Researcher: The target is galactoside O-acetyltransferase.
Target sequence: MAGYQVGEQVYIGEDLIVIDELDDRRRVRIGNRVSIAERVTLIVSSNANNSKIRPFVKERHGHVEIDDDAWLGTGCIIFPDVKVGKGAVVGAGAVVTKDVPDYTVVVGVPAKPIKKLNIPE
Starting binder: MRFITKEDAQNSKVGDVIPLDFRYNGVPAFAVLSKKKGRSYRFNIYVQDGDKRRFLFTLRLRSRQ

Predicted complex (target, then binder):
Amino acid sequence: MAGYQVGEQVYIGEDLIVIDELDDRRRVRIGNRVSIAERVTLIVSSNANNSKIRPFVKERHGHVEIDDDAWLGTGCIIFPDVKVGKGAVVGAGAVVTKDVPDYTVVVGVPAKPIKKLNIPE
Amino acid sequence: MRFITKEDAQNSKVGDVIPLDFRYNGVPAFAVLSKKKGRSYRFNIYVQDGDKRRFLFTLRLRSRQ
């Protein structure tokens, strides 16, 4: 099955944009209690379109997964084939090009870990 | 269940509604085509809230062919 899955108790802020291709291979999975702030972009698929460089650059496409309790900050961008782990925090304006481990705060362009959260049981 | 298929998009015109196979906080979602240009499609994703549509996000899709 292809398509989009969205869990329970998800907050979606204004101006979320999801960029994808029309086929049945793509998946966006958003877990439970995910908080998505304003102007977030999920890039599931990307290519150079009509540019003459298209044959010379690699297309990017893949699943985007946002696990339970993750927090995506205002204006952040999630690249194709990225998993944002459980309880991870993506700082405002960050560009996430690689998976984010559970309970990890990433910031910047490209996003890098800056600390690990200690969440009581 | 399928999301938005190629046939769905190609056969749609602006304003058409496509039911989706996921729920947002328990409410079924649907897509409304808002722009169609060449192989590019812009869908607005909503949930029904009584007699109103509650906007969730913009989905931008492109067909390979």
Every structure and every outcome we discuss is computed by a structure prediction model; no assay has measured any of it. The first variant carries F3→I, Y24→D, F57→Y and R60→E. Is binding to the target predicted to be preserved?

Modeller: No, it's predicted to be much reduced, so the starting design remains the running best. There, F3 in a loop packs on target Y4, and strand residue Y24 packs on target V10 and I12 while its side chain hydrogen-bonds to their backbone. On another strand, F57 packs on target L16 and V18, and R60 lies on target I17. The variant gives no reliable pose, so its new contacts can't be read. Acidic side chains at 24 and 60 probably suit this largely nonpolar surface poorly, but four edits came together and none can be singled out.

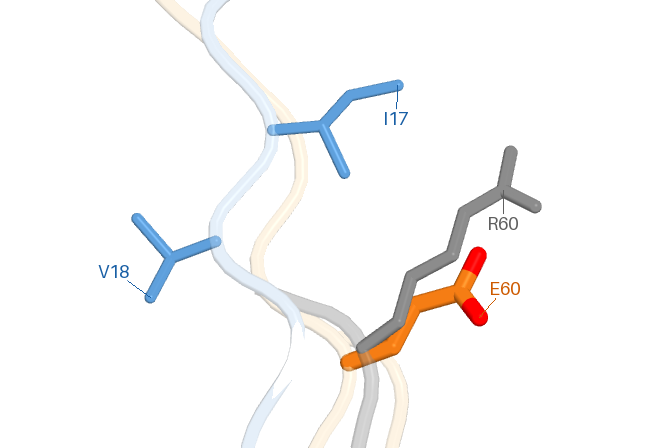
Close-up of R60→E near target I17 and V18, with the old side chain in gray, the new one in orange and the target's residues in blue. These views use one predicted model apiece and draw its polar contacts as dashes; the description keeps to bonds found in a majority of the models.

Researcher: Next, N25→Q and R64→S, both in loops. How would you characterise their impact on the bound state?

Modeller: The bound state is predicted to be essentially unaltered, and the running best stays. The N25 side chain hydrogen-bonds to the backbone of target Q9 and V10; Q25 keeps only the V10 bond. R64 packs on target E21 and forms a salt bridge with it, while S64 makes no lasting contact. Since the prediction holds up without that charge pair, it probably contributes little.

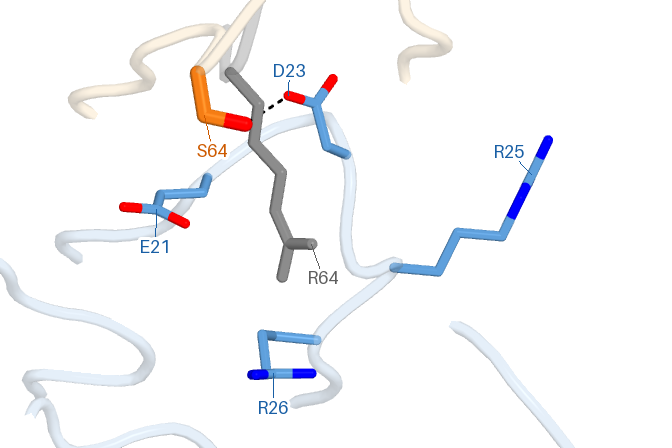
Close-up of R64→S with target E21, D23, R25 and R26.

Researcher: Now A9→D, in the first helix, and F22→W, on a strand. Following these edits, how does the binder compare with the running best?

Modeller: It's predicted to bind worse, so neither edit is kept. A9 packs on target L22, and F22 packs on target Y4 and V6. The variant's pose is too uncertain to show what replaces those contacts. A charged aspartate is a likely misfit against nonpolar L22, and tryptophan's extra bulk may not fit either; the pair can't be separated.

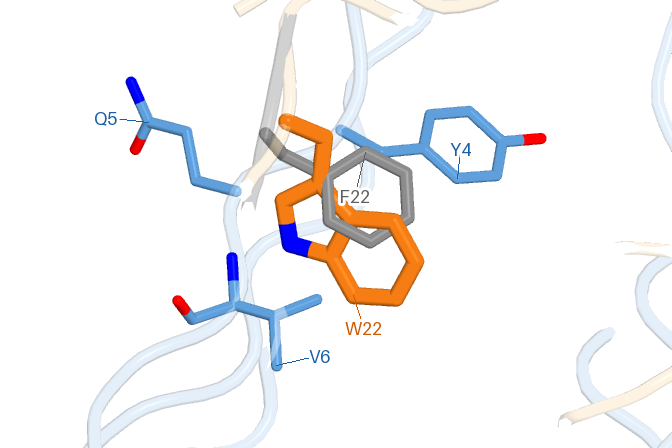
Close-up of F22→W beside target Y4, Q5 and V6, with the variant laid onto the earlier design's pose.

Researcher: Take F3→L with R64→K. Is binding preserved in this variant?

Modeller: Yes, it's predicted to be essentially preserved, though not improved, so the running best doesn't change. L3 still packs on target Y4, as F3 does. K64 still packs on target E21 and adds a hydrogen bond from its own backbone to target D23. Leucine probably works at 3 because it's also nonpolar.

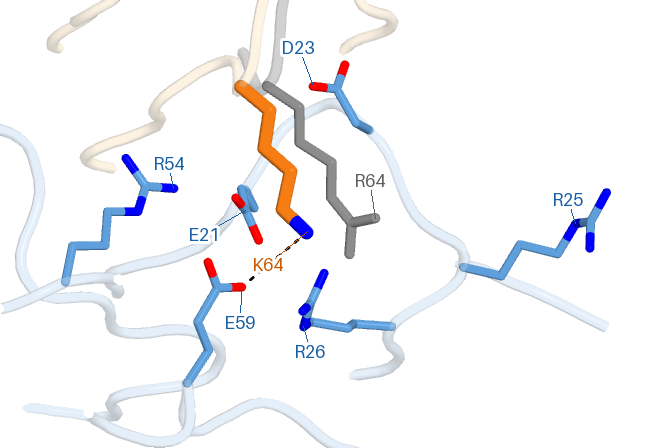
Close-up of R64→K with target E21, D23, R25, R26, R54 and E59.

Researcher: And F3→Y, Y24→R, L56→F and L59→K together? What is their impact on the bound state?

Modeller: The bound state is predicted to be strongly destabilised, and all four edits are dropped. In the running best, F3 packs on target Y4, Y24 holds target V10 and I12, and strand residue L59 packs on target Y4 and V18. Its neighbour L56 makes only slight contact with target I12 and G13. No trustworthy pose emerges for the variant. Putting a charged lysine where L59 meets nonpolar side chains is a plausible part of the cost, but the set doesn't isolate it.

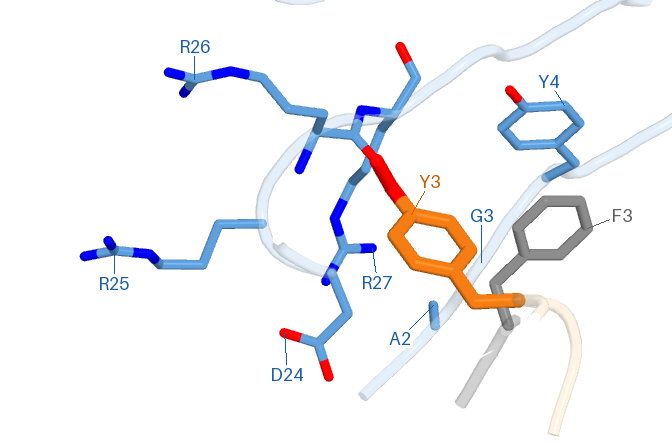
Close-up of F3→Y with target A2, G3, Y4, D24, R25, R26 and R27.

Researcher: Next come T58→R and L61→R on the same strand, plus S63→L in the loop after it. How does the binder compare with the running best?

Modeller: It's predicted to bind worse, and the running best stands. T58 pairs through its backbone with target L16 and V18, L61 packs on target D20 and L22, and S63 only brushes target L22. The variant's pose isn't dependable enough to compare. Swapping nonpolar L61 for a charged residue may well weaken its contact with L22, though the other edits could share the blame.

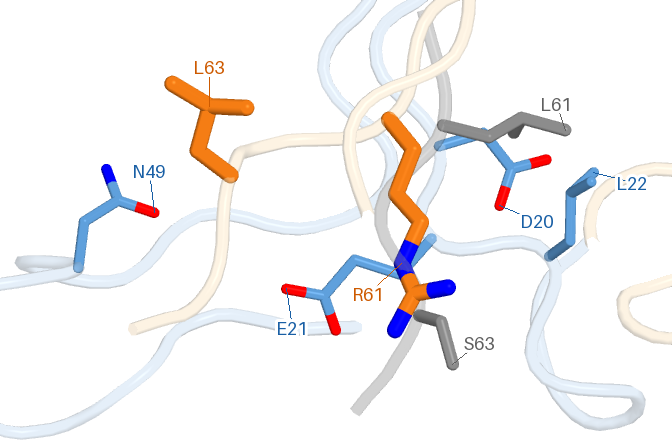
Close-up of L61→R and S63→L with target D20, E21, L22 and N49.

Researcher: Then M1→E, at the start of the chain, and R60→L, on the strand. Is binding preserved?

Modeller: Preserved and improved, by prediction, so both edits are carried forward. R60 packs on target I17; L60 packs on both I17 and I19, and its backbone still pairs with target V18 and D20. E1 loses M1's slight contact with target M1 and A2, and Y24 loses its hydrogen bond to the I12 backbone. Nonpolar leucine probably suits the two isoleucines better than charged arginine does, although M1→E came with it.

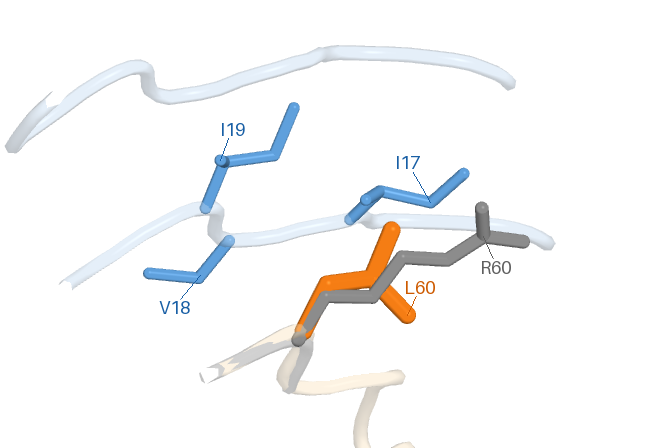
Close-up of R60→L with target I17, V18 and I19.

Researcher: On that background, V17→I, F22→L, N25→Q and V47→I. How would you characterise the impact on the bound state?

Modeller: The bound state is predicted to be stabilised, and all four edits join the running best. F22 packs on target Y4 and V6, whereas L22 packs on target Q5 and V6. The N25 side chain's hydrogen bond to the target Q9 backbone disappears with Q25. Positions 17 and 47 have no lasting target contact before or after. These contacts don't account for the gain, and no single edit can claim it.

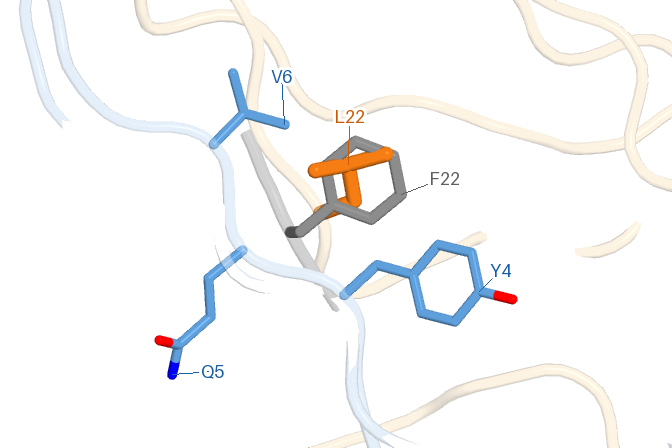
Close-up of F22→L with target Y4, Q5 and V6.

Researcher: Now R2→P, F3→L, K6→R and S63→D. How does this binder compare with the running best?

Modeller: It's predicted to bind better, and all four edits are kept. In the first helix, K6 packs on target L22; R6 also packs on target D23, forms a salt bridge with it and hydrogen-bonds to it through its own backbone. P2 gains packing on D23, which R2 didn't touch. L3 keeps target Y4 but loses G3, and D63 packs on target L22, where S63 made slight contact. Elsewhere, E1 gains backbone pairing with target G3, binder L22 regains target Y4, and L61 loses target L22. The opposite charges of R6 and D23 probably help, but the edits aren't separated.

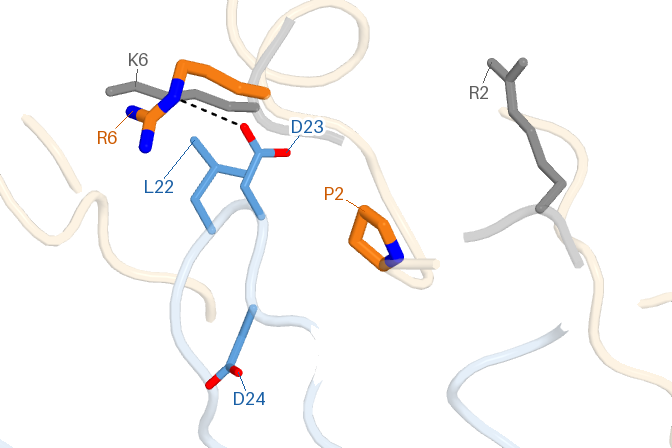
Close-up of K6→R and R2→P with target L22, D23 and D24.

Researcher: What about R6→L with L60→R? Is binding preserved?

Modeller: No, it's predicted to be much reduced, so R6 and L60 stay. L6 still packs on target L22 but loses every contact with D23. R60 keeps its backbone pairing and its packing on target I17, but loses I19. L61 regains target L22 while D63 lets go of it. Uncharged leucine can't form a salt bridge with D23, which may explain part of the drop; L60→R may explain the rest.

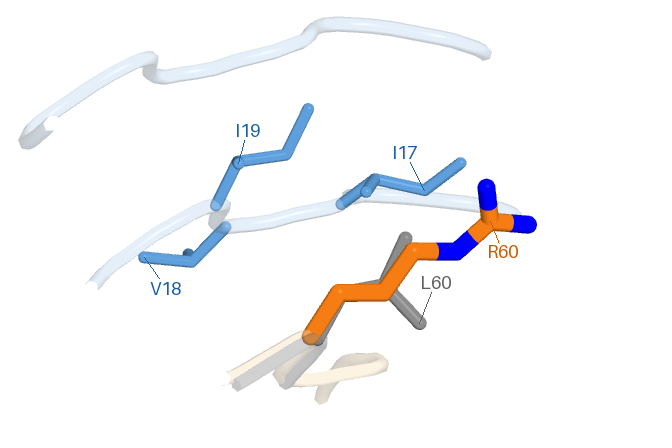
Close-up of L60→R with target I17, V18 and I19.

Researcher: Next, R23→K and K35→F on strands, with R64→S in the end loop. What is their impact on the bound state?

Modeller: The bound state is predicted to be essentially unaltered, and the running best stays. K23 makes the same slight contact with target V6 as R23, and position 35 doesn't touch the target either way. R64 packs on target E21, while S64 hydrogen-bonds to target E21 and N47. A small polar serine seems acceptable at this edge.

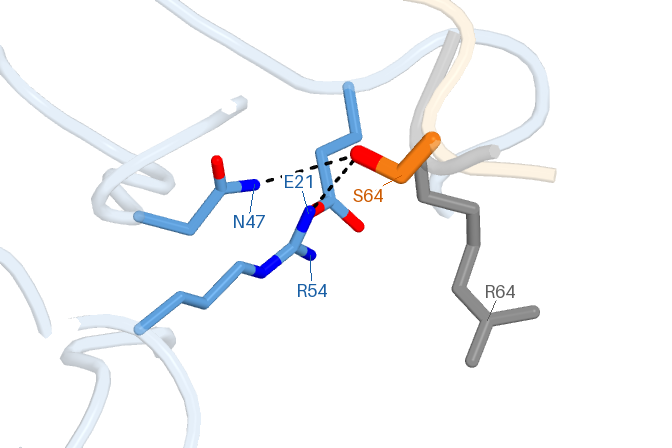
Close-up of R64→S with target E21, N47 and R54.

Researcher: Then P2→K and D21→V, in loops, with T58→Y and L61→N on the strand. How does the binder compare?

Modeller: It's predicted to bind far worse than the running best, so none of these edits is kept. K2 packs on target L22, D23 and D24, where P2 packs on D23 alone. V21 loses D21's packing on target A2. Y58 keeps the backbone pairing and adds packing on target I17, while N61 trades target D20 for L22. R6 loses its packing on L22 and its backbone hydrogen bond to D23. That disturbance around R6 may be costly, but the contacts don't show which edit causes it.

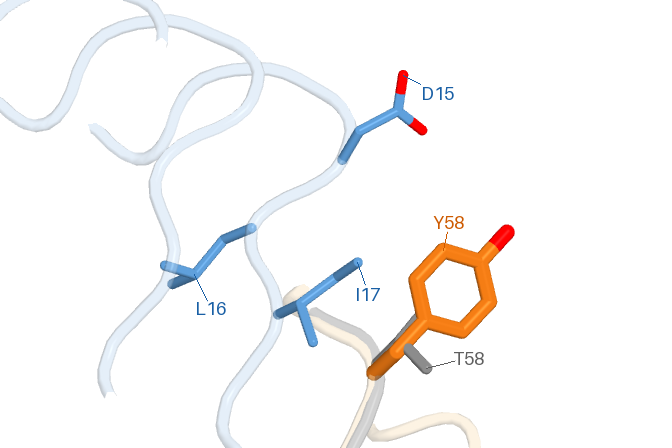
Close-up of T58→Y with target D15, L16 and I17.

Researcher: And L3→F, R6→K, Q25→N and L60→R? Is binding preserved?

Modeller: No, it's predicted to be much reduced, and the running best is untouched. F3 still packs on target Y4, and N25 makes only slight contact with target E8, Q9 and V10, where Q25 makes none that lasts. K6 keeps target L22 but loses D23, and R60 again loses I19. P2 shifts from D23 to D24, and binder L22 loses target Y4. As a charged residue, R60 is probably a poorer partner for the isoleucines than leucine, but the edit at 6 is again present.

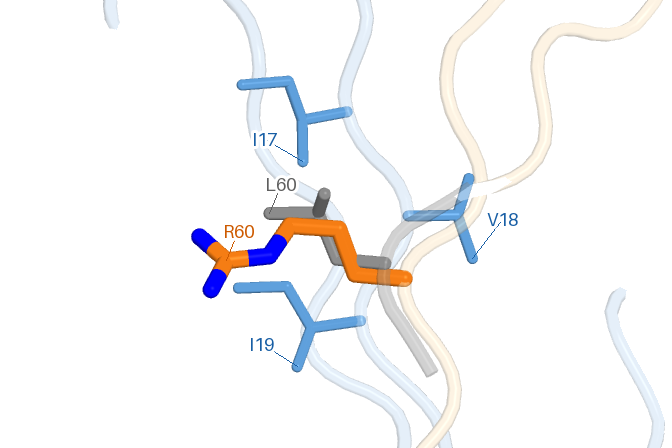
Close-up of L60→R with target I17, V18 and I19.

Researcher: Now E1→G, Y41→R, F57→Y and R64→K. How would you characterise the impact?

Modeller: The bound state is predicted to be strongly destabilised, and the edits are set aside. Y41, on a strand, packs on target L22; R41 has no lasting contact. Y57 keeps target L16 and V18 but loses Y4, and G1 keeps its backbone pairing with target G3 but not M1. K64 still packs on target E21 and its backbone bonds to target R54, but its charge sits near that of target R26. A9 loses target L22 as L61 gains it. Replacing aromatic Y41 with a charged residue is a plausible cost, though not an isolated one.

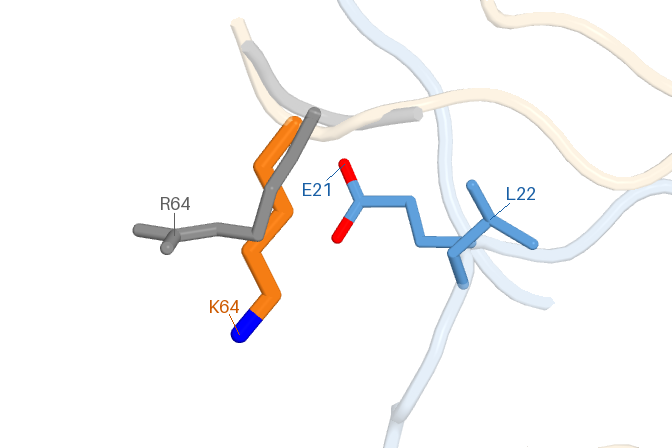
Close-up of R64→K with target E21 and L22.

Researcher: Next, V27→I and K35→F on one strand, with R64→S. How does this binder compare with the running best?

Modeller: It's predicted to bind comparably, so nothing is carried forward. Positions 27 and 35 have no lasting target contact before or after. S64 replaces R64's packing on target E21 with a hydrogen bond, which fits the tolerance already seen there.

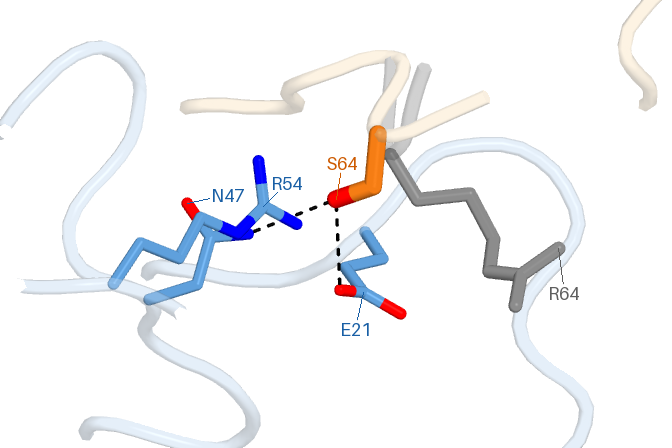
Close-up of R64→S with target E21, N47 and R54.

Researcher: Q48→M, on a strand, with R64→S? Is binding preserved?

Modeller: Yes, it's predicted to be essentially preserved, and the running best remains. Position 48 doesn't touch the target with either residue. S64 both packs on and hydrogen-bonds to target E21, so this polar contact seems able to stand in for arginine's.

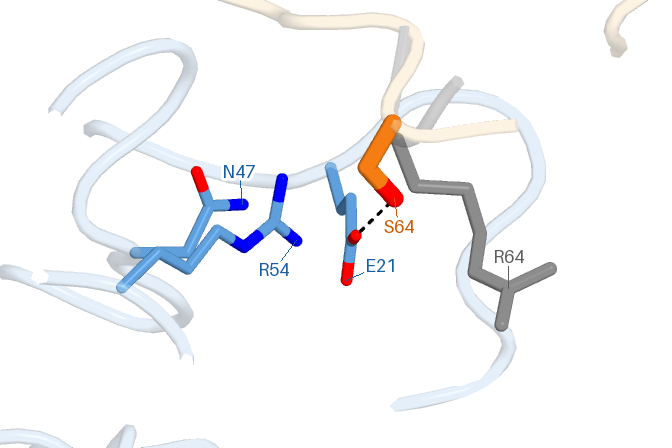
Close-up of R64→S in the variant with Q48→M, showing target E21, N47 and R54.

Researcher: And V27→I, F55→K and R64→S? What happens to the bound state?

Modeller: The bound state is predicted to be stabilised, and all three edits are carried forward. Yet S64 only grazes target E21, N47 and R54, and positions 27 and 55 have no lasting target contact. V27→I and R64→S made no clear difference alongside K35→F, so F55→K stands out, but K35→F could have masked a benefit. The contacts don't explain the gain.

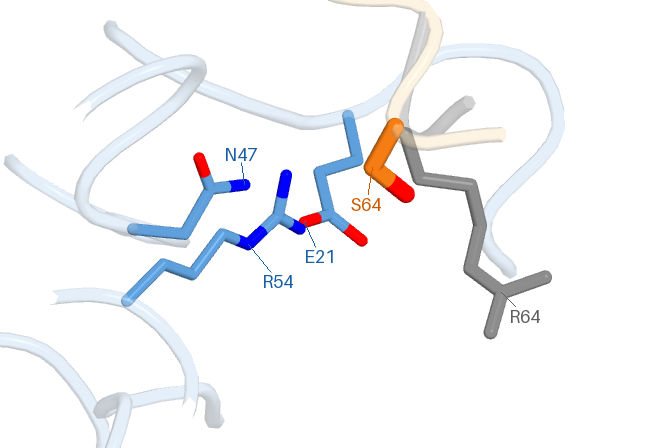
Close-up of R64→S in the variant with V27→I and F55→K, showing target E21, N47 and R54.

Researcher: So which design is the overall best?

Modeller: This last one, which is predicted to bind far better than the starting design.
Final binder: EPLITREDAQNSKVGDIIPLDLRYQGIPAFAVLSKKKGRSYRFNIYIQDGDKRRKLFTLLLRDSQ

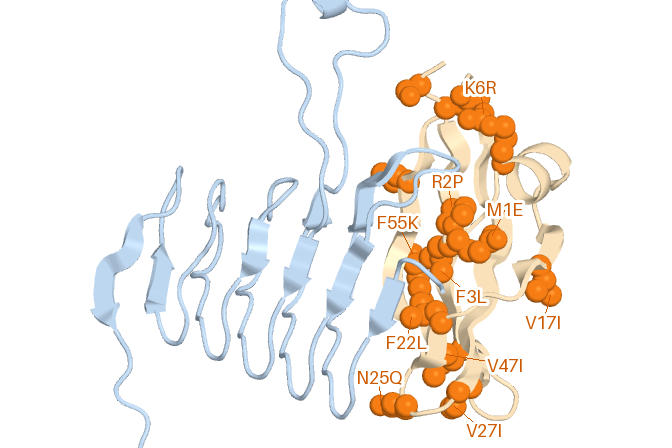
The whole final complex, with the target in pale blue, the binder in pale orange and the side chains that differ from the start as orange spheres.

Researcher: What does this target want from a binder?

Modeller: The predictions favor a nonpolar strand backed by a few well-placed polar contacts. Residues 58, 60 and 62 pair through their backbones with the target strand. Between and beside them, F57, L59, L60 and L61 offer nonpolar side chains, with L60 covering target I17 and I19. Charged residues at 59, 60 or 61 appear in variants predicted to be worse, always with other edits.

Around target Y4 and V6, leucine serves at 3 and 22, and phenylalanine is also tolerated at 3. Y24 and Y41 are worth keeping: the variants that put charge there all fare worse, though never through that edit alone. A small nonpolar residue at 9 suits target L22, and R6 suits the neighbouring acidic D23. Both variants that replace R6 fall far behind, but both also carry L60→R.

Position 64 is forgiving, since arginine, lysine and serine can all serve. Avoid burying charge against the nonpolar patch, and don't expect visible contacts to explain everything: some predicted gains come with edits that never touch the target.